Side-chain changes in a nanobody designed against a Flavobacteriaceae DNA repair protein

A glutamate projecting from a β-strand marked the binding site on the target, a DNA repair protein from Flavobacteriaceae. The starting nanobody laid CDR2 across the sheet and ran CDR3 along that strand, beside a helix bearing acidic residues. All structures and binding effects described here were computed, not measured.

Target sequence: MKNLLKYKEYLGTVSFSDEDQCLYGKLIGIDDLVSYESDSVSGLKKAFEDAVEDYLETCKSLNKNPLKSYRGVFNIRTTPEKHETLAIMAQKNGLKLNQLVNKAFEEFIQKAAVTEGFLD

Starting nanobody: EVQLVESGGGLVQPGGSLTLSCAASGFTSSSYRMAWYRQAPGKKRELVAYILRSGPADYMDSVKGRFTISRDNAKNSVYLQMNSLRAEDTAVYYCAKSTRYYISSYSSDNLYWGQGTLVTVSS

Predicted starting complex, target first:
């Protein structure tokens, strides 16, 4: 499982650049690009928290929703063989392809919640 | 005096490419986060791409895979390579320097930027 910084319901990534000798990261789960960096672990945590505080204040002053909108639509590219197999499976089960795929998503999410390895 | 001078804009057909340049003076650009913002007619300015002082870069979703931000420290300059241009990329593009440890898509606070360079994508 990858480590994330957390502050006031916001998550931020942690990355290391050996070439540049720095730590850096960005907020996830939002529509905006918000990034931070530091030369130290404690400095990175502070930069992250300062970024969250300023982002919240800026969004409030602009009357803007600070959270990313998930509309339930996205694109997947897969192999022709998987595409055909899934389409045939949907037909045999009286489902549209979208319905079959959503059942697969549900099963995967349930398994990931049990095993934790898939939430890495 | 801090100055940022953008250049390289122009008229280009859909699918075309342009390289924008940002010449910095009055400061060492490699010591700061540098970014490109753009503002389309009637819209708010938005962050397109940034590059951290340490080198890592990231992009707004709509330009990922098409745009590349880079820097040349010897020339104290920042670049935006724009490929596979679309009509919706039409905007005035601004190079920006942040004075904070973070940068966000819609905040203009504590930024220095230049006059901008116009990119028009039209057939």

Numbering is sequential along each chain and follows no antibody scheme. All mutations were in the binder, and the parent sequence was the best design at each step.

1. With Y102->P in CDR3, the parent sequence was predicted to be matched as a binder, and it was retained. The tyrosine had lain against target D50, A51 and D54, hydrogen-bonding to D54. Proline met target A47 in a shifted pose, where new hydrogen bonds, including one from binder R33 to target S35, may have compensated.

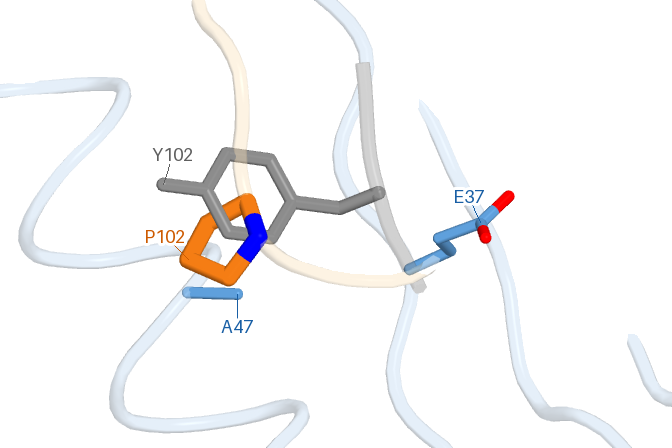
Y102->P near target E37 and A47, with the old binder laid onto the new pose, the old side chain gray, the new orange and target residues blue. Only one of the repeated predictions is pictured each time, with dashes for its possible hydrogen bonds; the text counts only contacts that most of the models share.

2. Against the parent sequence, R53->N in CDR2 kept predicted affinity near baseline and was not adopted. Arginine's packing and salt bridge with target E37 gave way to a backbone hydrogen bond, suggesting that this particular charge pair was dispensable.

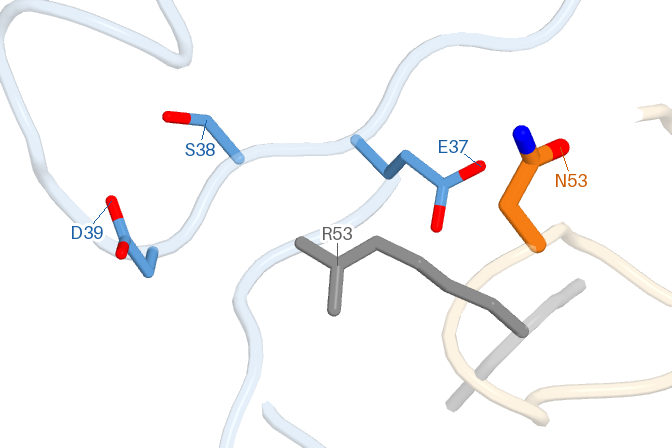
R53->N beside target E37, S38 and D39.

3. When Y106->L was made in CDR3, the nanobody was predicted to bind far better, and this mutant became the parent sequence. Leucine kept tyrosine's contacts with target D32 and K64 and added Y55, T58 and L62 on the target helix, probably because its compact, branched side chain fitted that largely nonpolar surface. Binder R33 also gained a salt bridge to target E37.

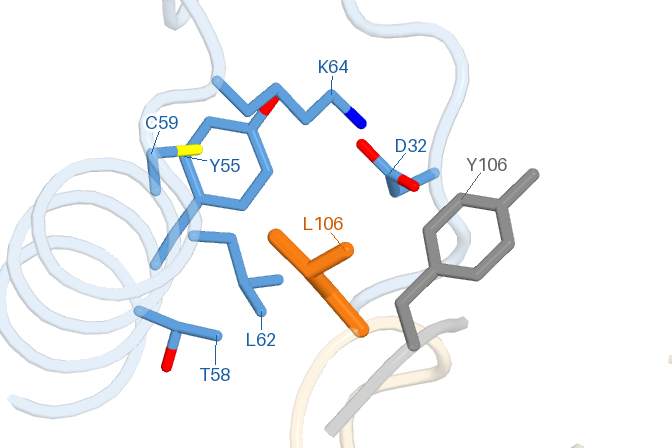
Y106->L among target D32, Y55, T58, L62 and K64.

4. With I103->T in CDR3, the parent sequence remained by far the better predicted binder. The isoleucine backbone had paired with that of target S35, whereas the mutant could not be placed reliably. A smaller, more polar side chain may have supported the loop's shape less well.

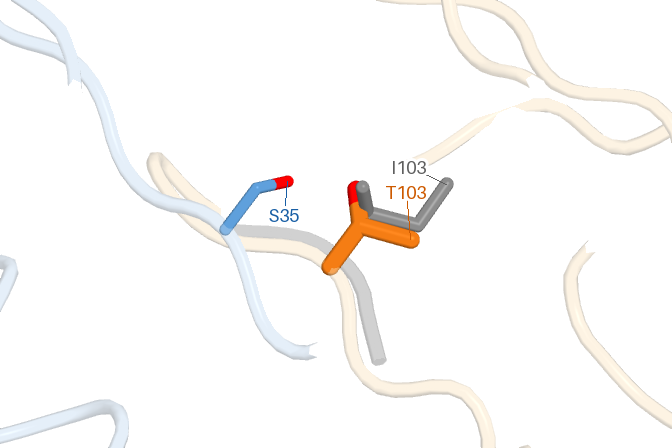
I103->T beside target S35.

5. With the parent sequence as the baseline, S54->N in CDR2 sharply lowered predicted affinity. Serine had hydrogen-bonded to target E37 through both backbone and side chain; the larger asparagine lost these bonds and rested against target D20. Binder L52 also lost contact with target S35.

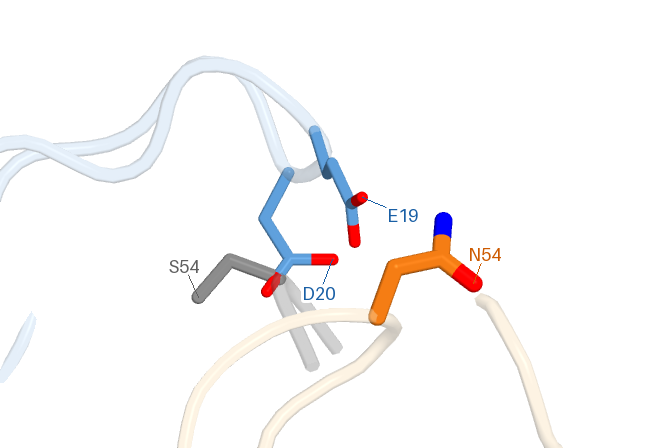
S54->N near target E19 and D20, with the old binder laid onto the new pose.

6. When S54->A was made, the nanobody was expected to bind about equally well, and serine stayed. Alanine contacted target D20 and C22 and preserved the backbone hydrogen bond to target E37. Taken with the asparagine result, this suggested that small size mattered more than the hydroxyl.

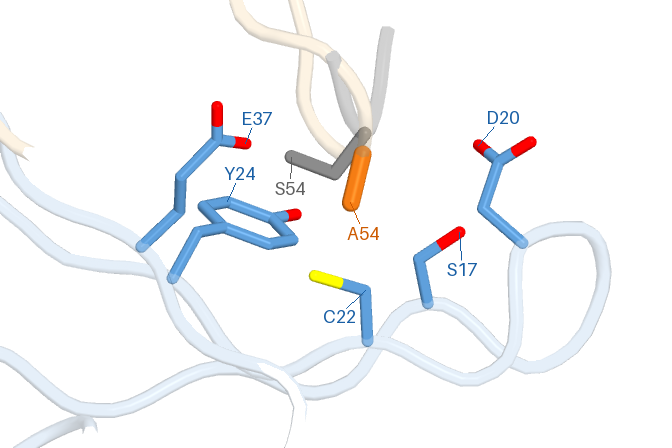
S54->A among target D20, C22, Y24 and E37.

7. With P56->A in CDR2, the parent sequence was matched in modelled binding and remained in place. Alanine lay against target Y24 as proline had, so the proline ring appeared unnecessary. Binder S54 lost a hydrogen bond to target E37 at no evident cost.

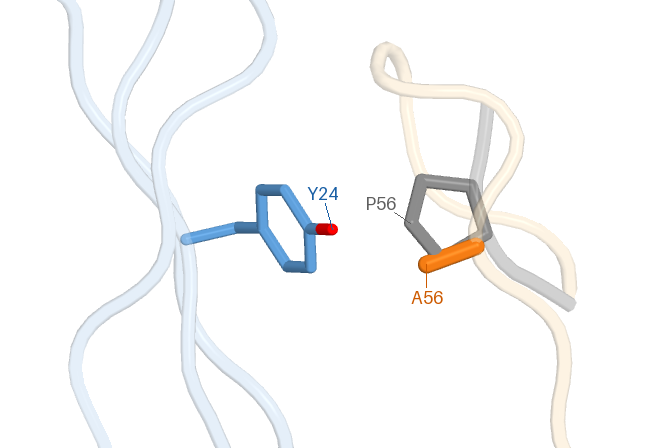
P56->A beside target Y24.

8. Relative to the parent sequence, P56->S held computed affinity near baseline and was not kept. Serine also met target Y24, although binder L106 drew away from target T58 and L62. The position seemed to accept small residues, polar or not.

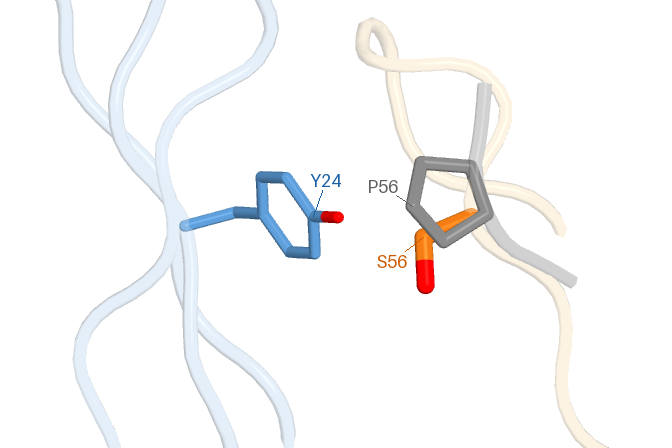
P56->S beside target Y24.

9. When Y59->K was made in CDR2, the nanobody was predicted to bind far worse. Tyrosine had only grazed target L33, and lysine found no lasting partner on the target. The contacts did not explain so large a loss.

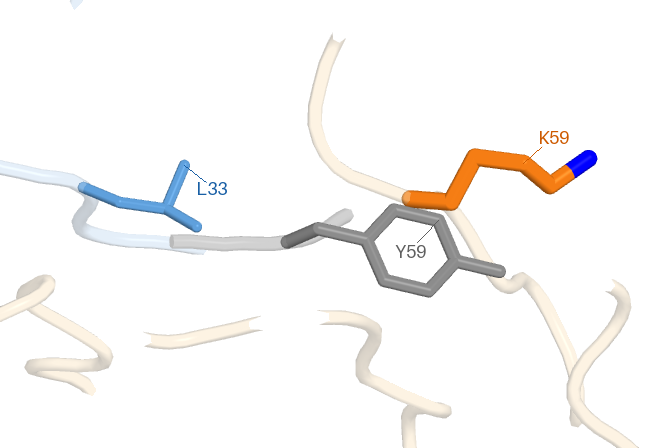
Y59->K near target L33.

10. With I103->T/S107->Y in CDR3, the parent sequence was expected to be much the better binder. Binder I103 had paired with target S35 and binder S107 had touched target T58, but the mutant gave no dependable binding geometry. I103->T alone had done the same, leaving the tyrosine's effect unknown.

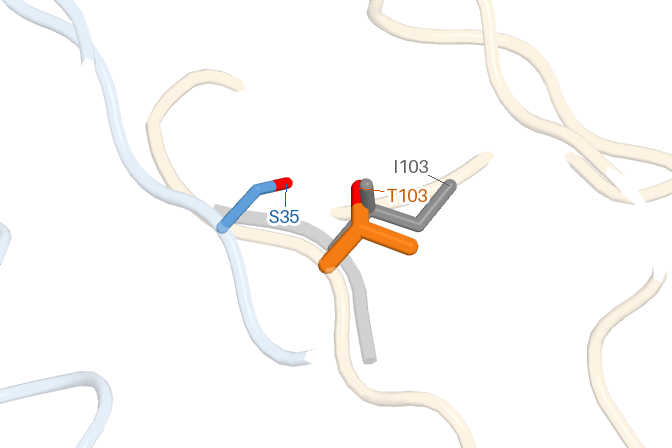
The I103->T mutation of this pair, beside target S35.

11. With the parent sequence as the baseline, R33->K in CDR1 greatly lowered modelled affinity. Lysine still touched target E37 but lacked arginine's salt bridge to it, and the bridge from binder R53 to target D39 also disappeared. Positive charge alone seemed insufficient; arginine's reach and broad guanidinium group probably suited the carboxylate better.

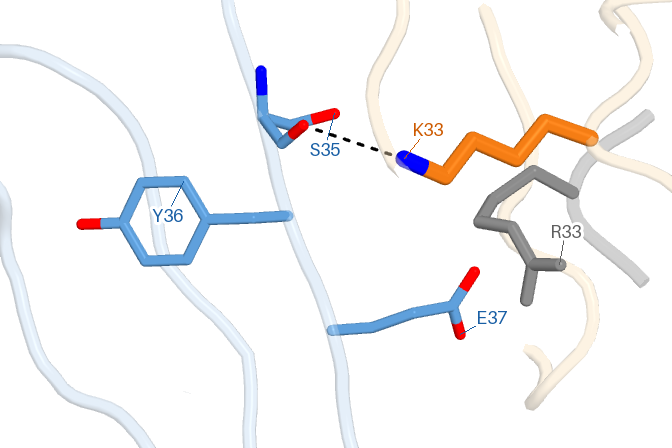
R33->K beside target S35, Y36 and E37.

12. When Y101->P was made in CDR3, the nanobody was predicted to bind better, and the mutation was carried forward. Proline kept the main-chain hydrogen bond with target E37 and added contact with target A47. Its carbonyl could still accept a hydrogen bond, while its ring may have stiffened the loop in a suitable shape.

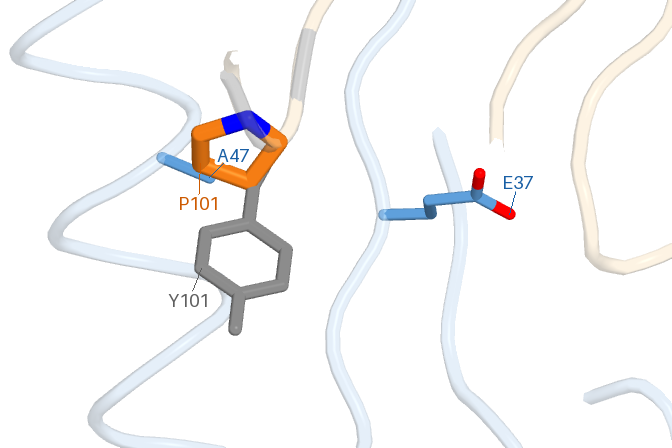
Y101->P near target E37 and A47.

13. With P101->Y/Y102->I, the parent sequence remained much the better binder in the predictions. The pose shifted: binder Y101 paired with target S35 instead of E37 and took over target Y36, D50 and A51 from binder Y102. The new isoleucine lay further along, against target V34, D54, Y55 and T58. This slip in strand register probably contributed, although the isoleucine was not tested alone.

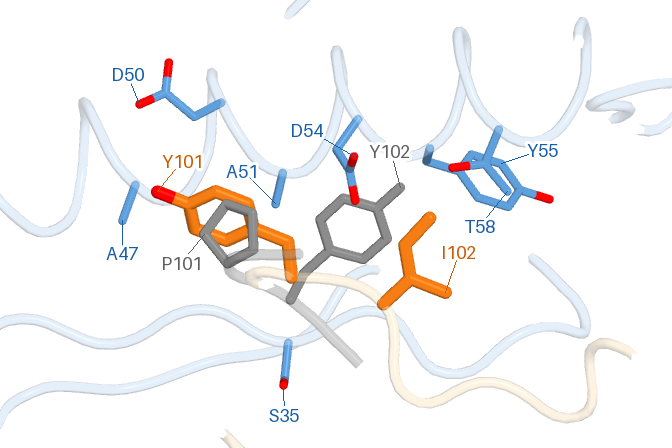
P101->Y/Y102->I near target S35, A47, D50, A51, D54, Y55 and T58, with the old binder laid onto the new pose.

14. Against the parent sequence, S104->N in CDR3 left expected affinity near baseline and was not adopted. Serine had only brushed target L33 and V34, whereas asparagine hydrogen-bonded to target D54 and T58. These bonds may merely have repaid the cost of stripping water from the polar groups.

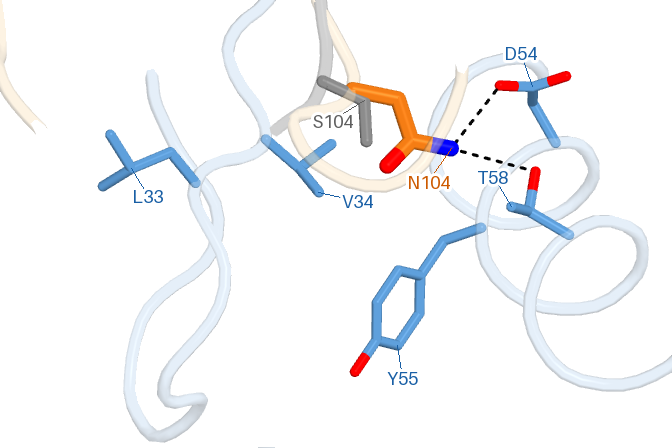
S104->N among target L33, V34, D54 and T58.

15. When L106->Q was made, the nanobody was predicted to bind far worse. Leucine had rested against target Y55 and K64; glutamine kept the former contact and hydrogen-bonded to target D32. A polar amide apparently made a poor substitute for an aliphatic side chain on this patch.

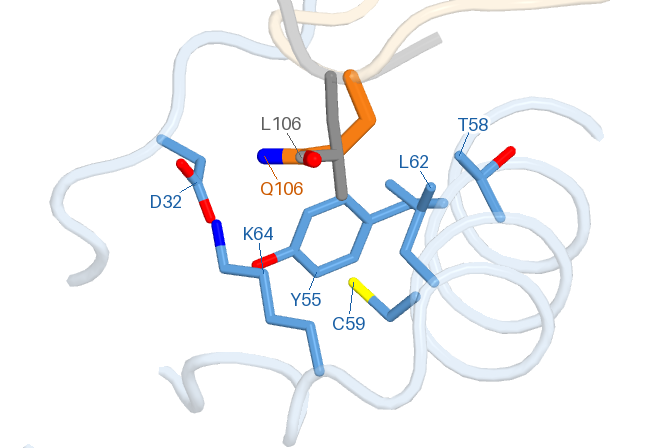
L106->Q among target D32, Y55, T58, L62 and K64.

16. With P56->A/N110->H, the parent sequence was outperformed in predicted binding, and both mutations were kept. Alanine retained the contact with target Y24, while CDR3 position 110 had no persistent target contact before or after. Binder R53 and S54 gained packing against target E37 and Y24, respectively. P56->A alone had been neutral in an earlier parent sequence, hinting at a role for histidine, but the contacts did not establish one.

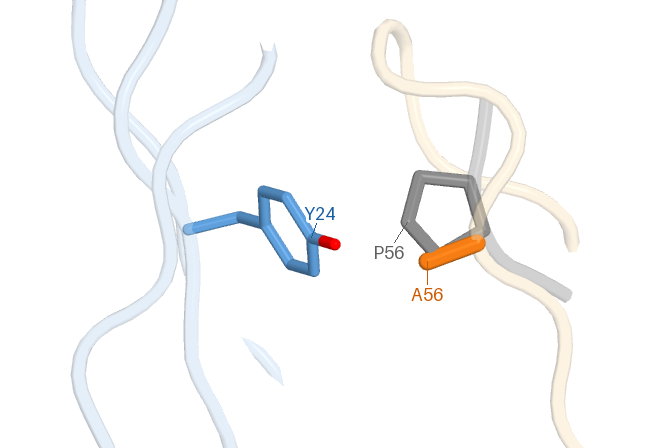
The P56->A mutation of this pair, beside target Y24.

17. With the new parent sequence as the baseline, R100->K in CDR3 left predicted affinity about level and was not kept. Neither residue engaged the target consistently in this background, which probably explained the tolerance.

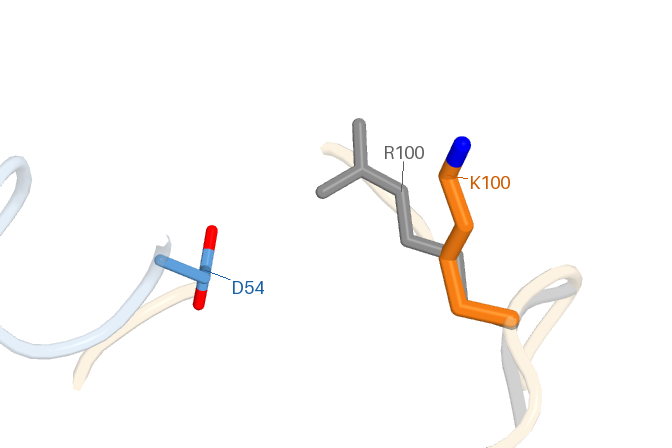
R100->K near target D54.

The best design was mutant 16, carrying P56->A/Y101->P/Y106->L/N110->H. It was predicted to bind far better than the starting nanobody, and its interface was modelled with confidence.

Final sequence: EVQLVESGGGLVQPGGSLTLSCAASGFTSSSYRMAWYRQAPGKKRELVAYILRSGAADYMDSVKGRFTISRDNAKNSVYLQMNSLRAEDTAVYYCAKSTRPYISSLSSDHLYWGQGTLVTVSS

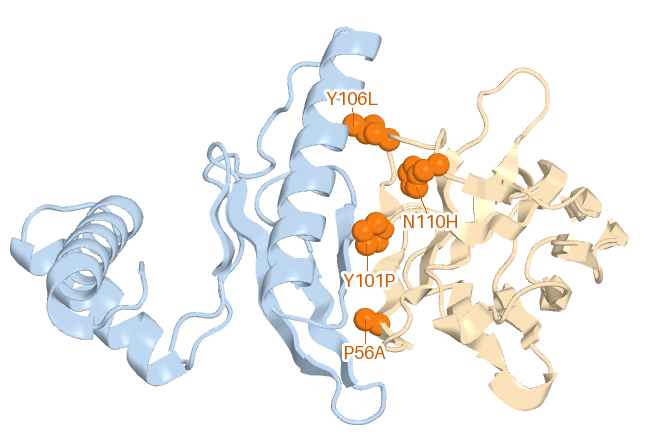
The final complex, with the target pale blue, the binder pale orange and side chains that differ from the start as orange spheres.

Overall, the predictions favored a CDR3 whose backbone paired with the target strand, through binder P101, I103 and S105 opposite target E37, S35 and L33. In the binder, proline was preferred to tyrosine at 101, isoleucine to threonine at 103, and leucine to tyrosine or glutamine at 106, beside target Y55. Binder Y102 covered the target helix, although proline had been tolerated there in the starting design.

Across the sheet, the favored binder had arginine at 33 to bridge to target E37 and small residues at 54 and 56 near target Y24. Binder Y50, L52 and D58 also made contacts but were never varied. The predictions argued against lysine at binder 33 or 59, asparagine at 54, threonine at 103, a polar amide at 106, and changes that slid CDR3 out of register with the target strand.